A histidine sat on one helix of the binding site, with charged side chains and leucines around it. It belonged to the target, a CARD domain-containing protein from Candidatus Levybacteria, which was paired with an 81-residue minibinder.

Target sequence: MLKHFYSYIVETESIEIELANLDLSEKEKEHLLRLVDSNINHSVVDTILSELCEEDKKEFLKHIKNKNQEKSWKMLYSKIQNAEEKIKKAAEDVKKEILEDIRALKKAK

Starting binder: SFAFLFPFKSPRGREISEEKGEEYLEELREEFGIDFEEVDIRSEEERLRVLEALNEIAEEIGKEMRILALYLAQRLLAAAQ

In silico complex, binder last:
């Protein structure tokens, strides 16, 4: 879907599989997956910002806006303890909630 | 119908109050021209237009956008079935 600096450590194929057996057009699936990506991204960014001081927040958001993966990771590794683990957890928590919600909707039917 | 979108409470305790939901619906109407009460959910084209608008507002940073996107994904899945 959308590519982020953290995309290489987060997969969304499990969500795509759950959506594949629903009666949705390809365009509807694409929009849903963009929303999923946005939810994951916001959780990851929120987690990162909670670990940074105000000056570092501004610099980090600049790296994100410029899509500079190398500078993003370089900053995160220097400023946040266990940055990779925290980012992966933030993404996985959202994925788990989304998967549970989708599965609950399938059962209610 | 979308007439009963709010209040919303997810299985894991995330919720959007009626008041907050009304604020979001007003913003969708005023900023994006989307009125959920007038959306024909049987129309794929109208559903796609709504989904596109929701994606535009989901770029905001914060807990509420994450909750909104999960809620609307649930409603879209229900409407599509």
């Amino acid at each position: 879907m959308l590519k982020h600096f953290y995309s290489y450590i987060v997969e969304t194929e499990s969500i795509e599989i759950e959506l594949a057996n629903l009666d949705l057009s390809e365009k509807e699936k694409e929009h849903l997956l963009r929303l999923v990506d946005s939810n994951i991204n916001h959780s990851v960014v929120d987690t990162i910002l909670s670990e940074l001081c105000e000056e570092d927040k501004k610099e980090f958001l600049k790296h994100i806006k410029n899509k500079n993966q190398e500078k993003s990771w370089k900053m995160l590794y220097s400023k946040i303890q266990n940055a990779e683990e925290k980012i992966k957890k933030a993404a996985e928590d959202v994925k788990k909630e989304i998967l549970e919600d989708i599965r609950a909707l399938k059962k209610a039917k | 119908s979308f007439a009963f979108l709010f209040p919303f409470k997810s299985p894991r305790g995330r919720e959007i109050s009626e008041e907050k939901g009304e604020e979001y619906l007003e913003e969708l109407r005023e900023e994006f021209g989307i009125d959920f009460e007038e959306v024909d959910i049987r129309s794929e084209e109208e559903r796609l237009r709504v989904l596109e608008a929701l994606n535009e507002i989901a770029e905001e940073i914060g807990k509420e956008m994450r909750i909104l996107a999960l809620y609307l994904a649930q409603r879209l899945l229900a409407a599509a079935q």

All structures and binding outcomes here were computed, and none was checked by experiment. Each trial made one substitution in the binder and was compared with the best design so far.

The first trial, E60R, reversed the charge of the binder's Glu60, a loop residue with no lasting target contact. With E60R, the binder was predicted to bind the target just as tightly. The arginine found no partner either, so this charge was probably too remote to matter. The starting design stayed.

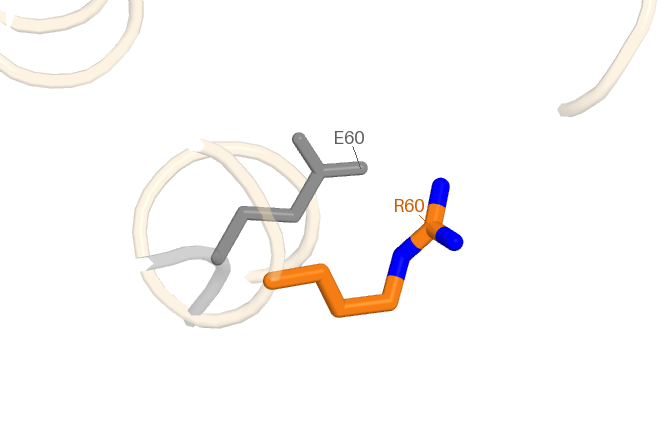
E60R, with the old binder laid onto the new pose, the old side chain gray and the new one orange; target residues, blue in the close-ups, were too distant to draw. Throughout, dashed lines are the polar contacts of just the one model drawn; the text goes by what most predictions agree on, which may be fewer bonds.

Q74L replaced Gln74 of binder helix 4, which rested against the target's Leu105. Predicted engagement of the target intensified. The leucine kept that contact and reached the target's Leu32 and Ile102, while binder Ser10 gained a hydrogen bond to target Asp101. These greasy surroundings probably suited a hydrocarbon better than a polar amide. Q74L was carried forward.

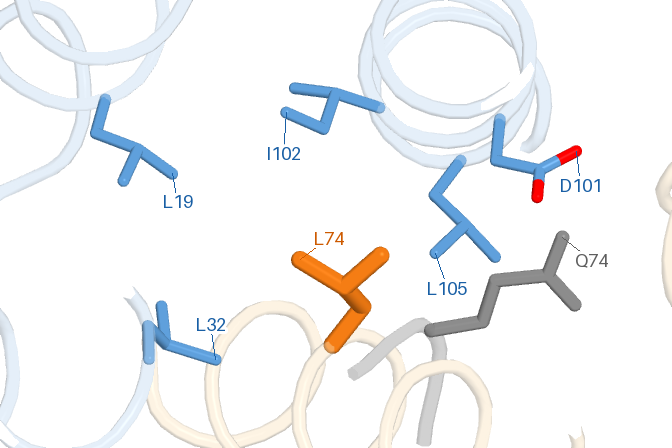
Q74L beside target Leu19, Leu32, Asp101, Ile102 and Leu105.

L51I altered Leu51 of binder helix 3, which lay against the target's Glu28 and His31. Binding-wise, the variant was predicted to be impaired. Isoleucine held only His31, and binder Asn55 and Arg66 lost their packing on target Arg34 and Ser38, respectively. Branching next to the backbone likely fitted this spot less well than leucine's shape, and Leu51 stayed.

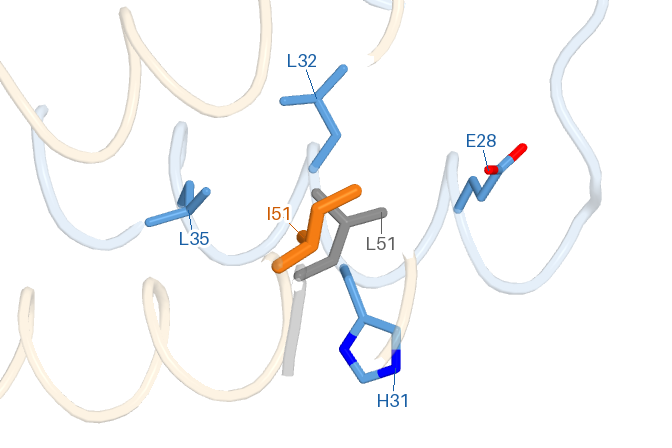
L51I with target Glu28, His31, Leu32 and Leu35.

L51P put proline in place of the same leucine, next to the target's Glu28 and His31. Applied to this binder, it yielded a far looser predicted binder and was dropped. No reliable pose emerged. Proline lacks the backbone hydrogen a helix needs, so it may have bent helix 3 besides removing leucine's packing.

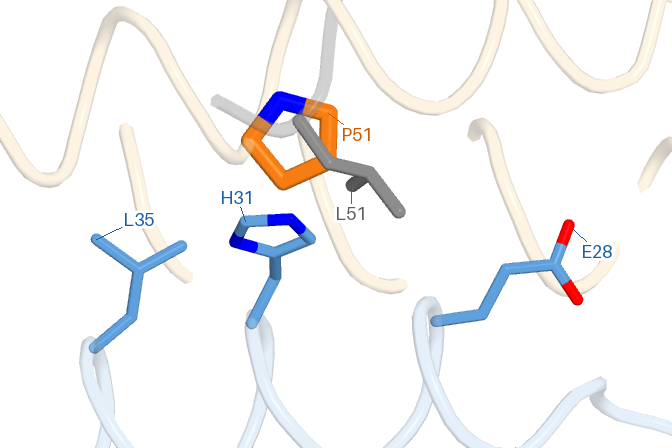
L51P near target Glu28, His31 and Leu35.

L77Y enlarged Leu77 of binder helix 4, which touched the target's Leu24 and Glu28. The variant was modelled as about as good a binder as the best design so far. Tyrosine kept both contacts, added target Leu32 and hydrogen-bonded to Glu28. However, binder Leu74 lost Leu32, and hydrogen bonds to target Asn39 and His42 were rearranged or lost. Gains and losses may have cancelled, and Leu77 remained.

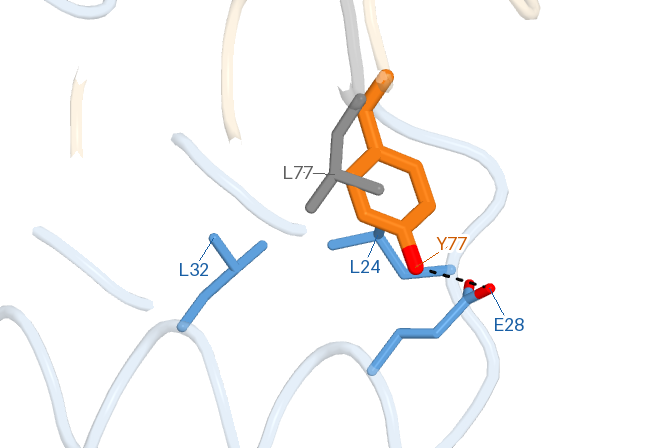
L77Y against target Leu24, Glu28 and Leu32.

L54R changed Leu54 of binder helix 3, which only grazed the target's Leu35. In the prediction it hurt binding severely and was discarded. The complex could not be placed with confidence. So faint a contact hardly explained the loss; perhaps the leucine supported the binder's own fold, or the long, charged arginine could not be accommodated near Leu35.

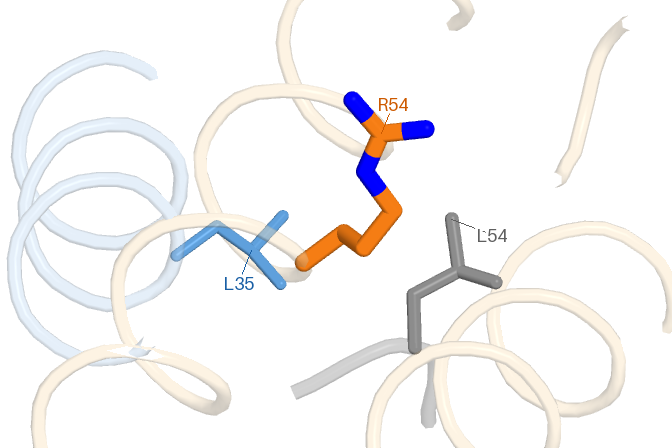
L54R, laid onto the earlier design's pose, near target Leu35.

N55W replaced Asn55 of binder helix 3, which hydrogen-bonded to the backbone of the target's His31 and Leu35 and leaned on Arg34 and Leu35. With N55W, the binder was expected to hold the target about as tightly. Tryptophan gave up those hydrogen bonds but covered Arg34, Leu35 and Ser38, and binder Glu52 switched from packing on His31 to hydrogen-bonding with it. Broader packing plausibly offset the lost bonds. Asn55 was retained.

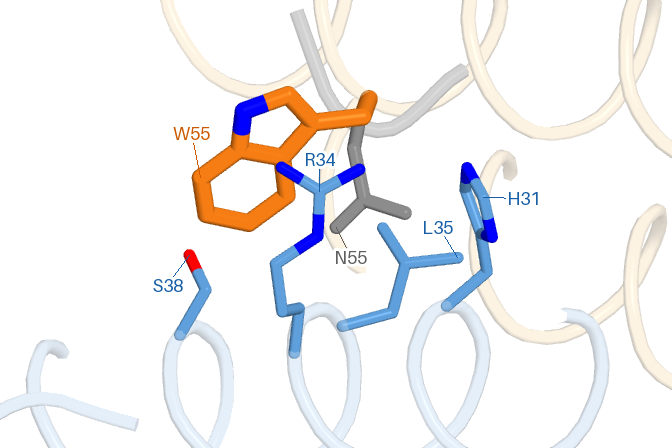
N55W with target His31, Arg34, Leu35 and Ser38.

L74P swapped out the binder's Leu74, nestled among the target's Leu32, Ile102 and Leu105. Computed engagement of the target waned sharply, and the leucine stayed. There was no dependable pose to inspect. Proline probably both emptied the hydrophobic patch and distorted helix 4.

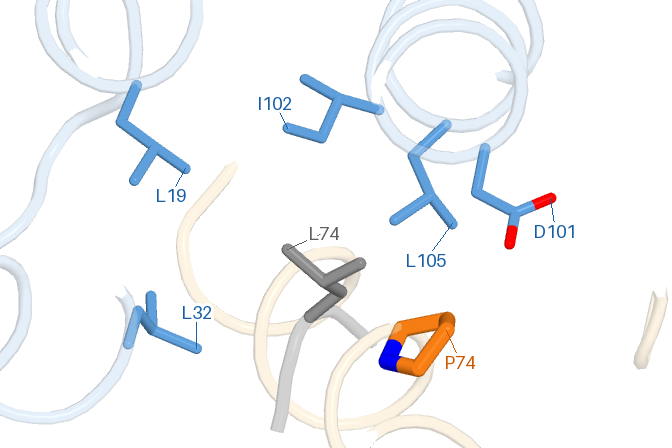
L74P near target Leu19, Leu32, Asp101, Ile102 and Leu105.

Q81W changed the binder's terminal Gln81, which touched the target's Leu22 and Asp23 and hydrogen-bonded to the Asp23 backbone. Binding-wise, the variant was essentially unchanged in the prediction. Tryptophan spread over the target's Leu22, Leu24, Leu105, Lys106 and Lys109, but the Asp23 bond disappeared, as did hydrogen bonds from binder Ser10 and Arg12. Extra surface on a possibly mobile chain end seemed only to make up for these losses. Gln81 stayed.

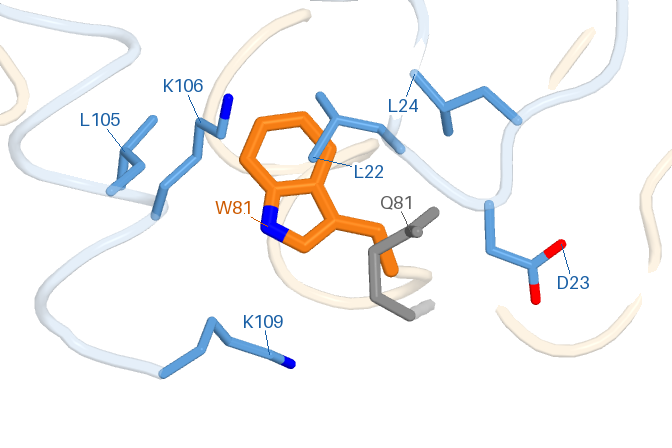
Q81W among target Leu22, Asp23, Leu24, Leu105, Lys106 and Lys109.

A69S added a hydroxyl to Ala69 of binder helix 4, which just brushed the target's Leu35. It yielded a binder predicted to be tighter. Serine made the same marginal contact, and binder Arg66 lost its packing on target Ser38, so the contacts did not explain the gain. A69S joined Q74L in the best design so far.

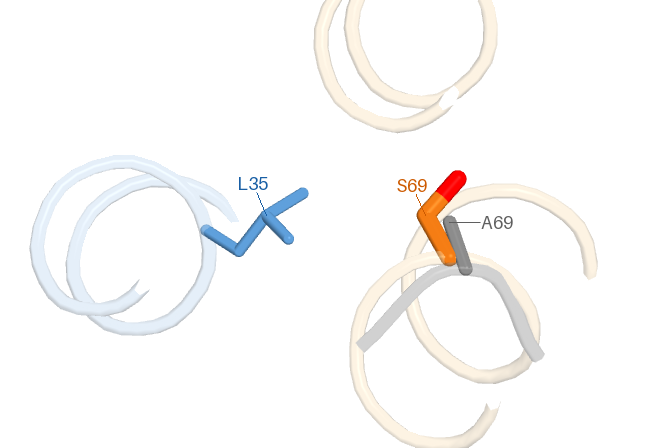
A69S beside target Leu35.

L51K introduced a positive charge at the binder's Leu51, which sat on the target's Glu28 and His31. The variant was computed to be a much worse binder than the best design so far and was set aside. No trustworthy pose was found. Although Glu28 offered an opposite charge, this result and those for isoleucine and proline suggested that the position needed leucine's particular nonpolar shape.

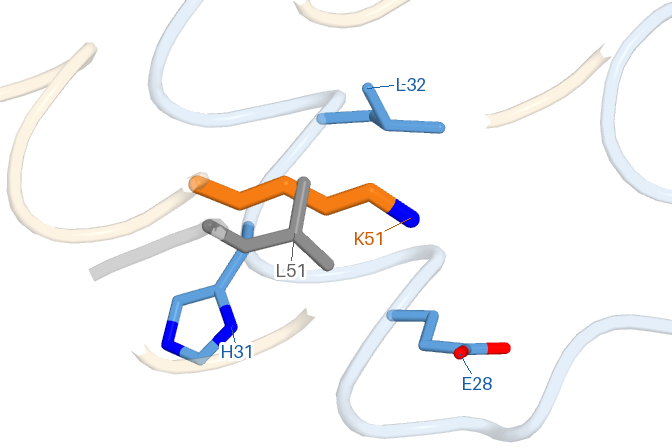
L51K near target Glu28, His31 and Leu32.

E44K reversed the charge of Glu44 in binder helix 3, which hydrogen-bonded to the target's Ser25. The substitution neither helped nor hurt predicted binding appreciably. Lysine only skimmed Ser25 and formed no salt bridge with nearby target Glu28. The lost bond was probably exposed to water and worth little, or was offset by relief of charge repulsion. Glu44 was kept.

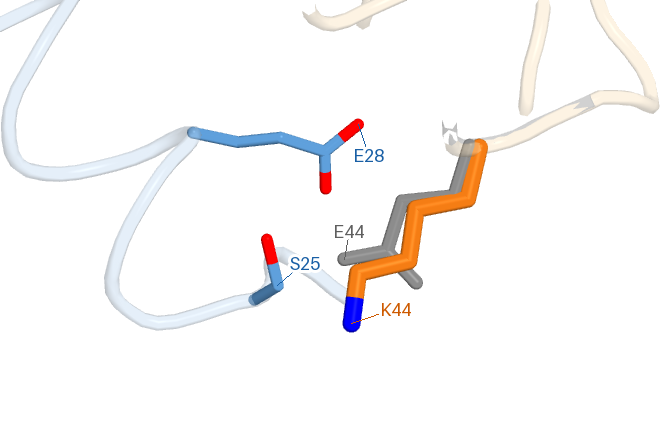
E44K with target Ser25 and Glu28.

L70M replaced Leu70 of binder helix 4, in contact with the target's Leu35 and Ile98. With L70M, the modelled binder gripped the target about as tightly. Methionine kept both contacts and extended to target Val36, while binder Asn55 gained a hydrogen bond to the Leu35 backbone. Either flexible nonpolar chain apparently served this patch, and the leucine remained.

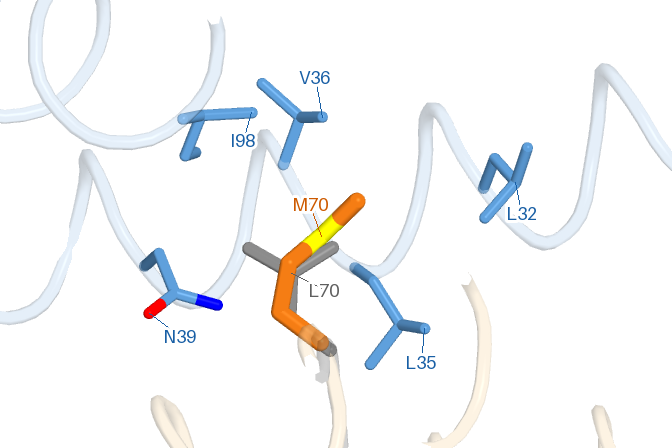
L70M amid target Leu32, Leu35, Val36, Asn39 and Ile98.

E52W put a large ring in place of Glu52 of binder helix 3, which packed against the target's His31. Predicted engagement persisted largely unchanged. Tryptophan scarcely met His31, though binder Gln81 picked up target Lys109. Position 52 probably faced mostly solvent, leaving the ring little to cover. The substitution was not adopted.

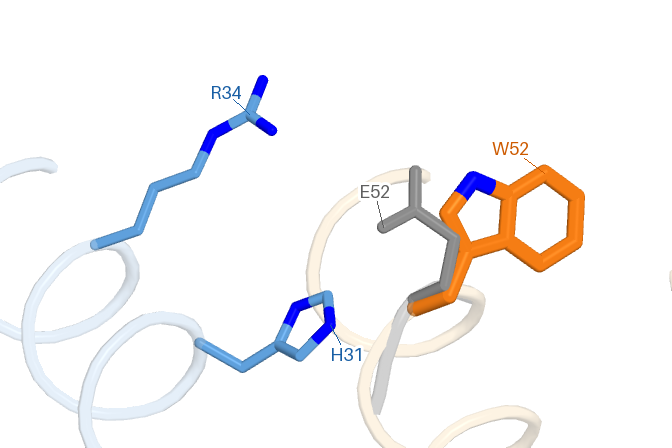
E52W near target His31 and Arg34.

R47K exchanged Arg47 of binder helix 3, which formed a salt bridge with the target's Glu28. Binding-wise, the variant was predicted to be much the same. Lysine preserved the bridge, suggesting that either positive group could serve. Arg47 stayed.

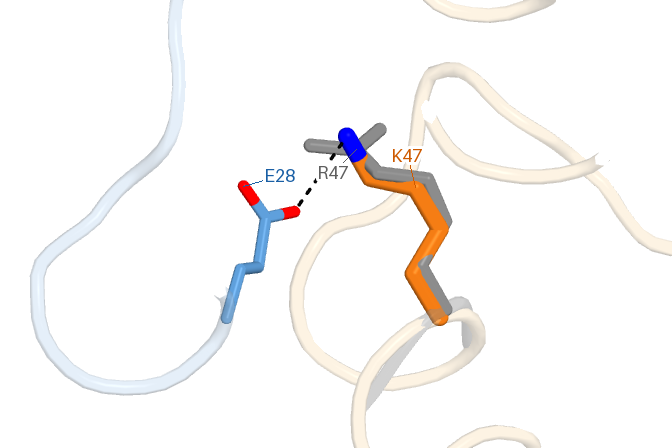
R47K facing target Glu28.

A78I enlarged Ala78 of binder helix 4, which had no persistent target contact in the best design so far. It yielded a far tighter binder in the prediction. Isoleucine reached the target's Leu22, Leu105, Lys106 and Lys109. Binder Leu70 also gained target Val36, while binder Leu74 let go of Leu105. The larger side chain likely filled a gap lined by leucines and the hydrocarbon stems of the lysines. A78I was carried forward.

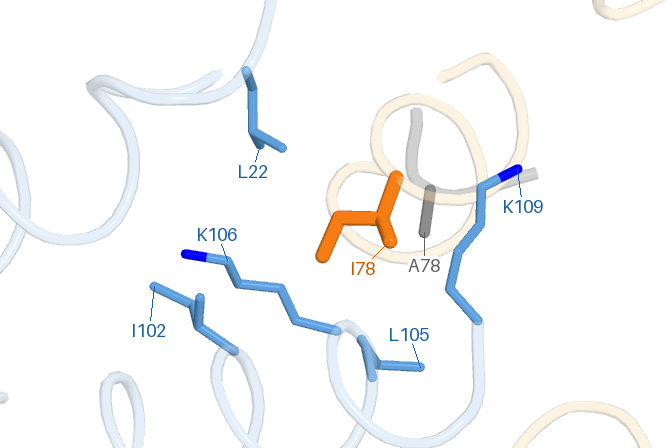
A78I among target Leu22, Ile102, Leu105, Lys106 and Lys109.

Q81H replaced the binder's Gln81, then touching the target's Leu22, Asp23 and Lys109 and hydrogen-bonding to the Asp23 backbone. The variant was expected to be as good a binder as the best design so far. Histidine packed on the target's Leu22 and Leu24 and hydrogen-bonded to Glu28 and the Leu22 backbone, while its own backbone bonded to Lys109. As with tryptophan, the chain end seemed to trade one set of contacts for a comparable one, and Gln81 remained.

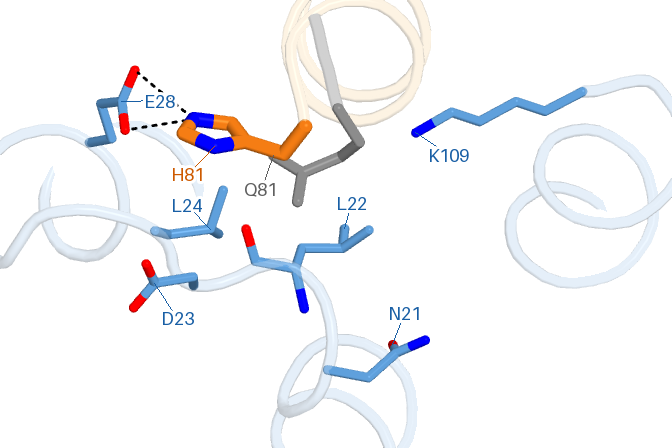
Q81H with target Asn21, Leu22, Asp23, Leu24, Glu28 and Lys109.

The best design overall carried A69S+Q74L+A78I. It was predicted to bind far better than the starting design, with a confidently modelled interface.

Final binder: SFAFLFPFKSPRGREISEEKGEEYLEELREEFGIDFEEVDIRSEEERLRVLEALNEIAEEIGKEMRILSLYLALRLLIAAQ

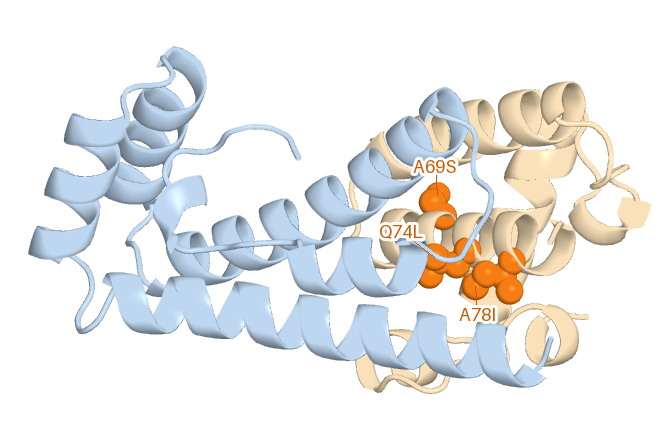
The whole final complex, with the target pale blue, the binder pale orange and the side chains that differed from the start as orange spheres.

For this target, the predictions favored a nonpolar face on binder helix 4: leucine at 74 against the target's Leu32 and Ile102, isoleucine at 78 against Leu22, Leu105 and the neighboring lysines, and leucine or methionine at 70 against Leu35 and Ile98. They also favored serine over alanine at 69, for no evident reason. On helix 3 they favored keeping leucine at 54 and at 51, the latter packed on the target's Glu28 and His31.

Polar contacts surrounded this core in the final model. Binder position 47 paired with target Glu28, as arginine or, in an earlier variant, lysine. Binder Ser10, Arg12 and Glu59, never varied, paired with target Asp101, Glu97 and Arg34, respectively. Aromatic rings at binder positions 52, 55, 77 and 81 and charge reversals at 44 and 60 were tolerated without predicted benefit. The predictions weighed against proline at 51 or 74, a positive charge at 51 or 54, and even the modest change to isoleucine at 51.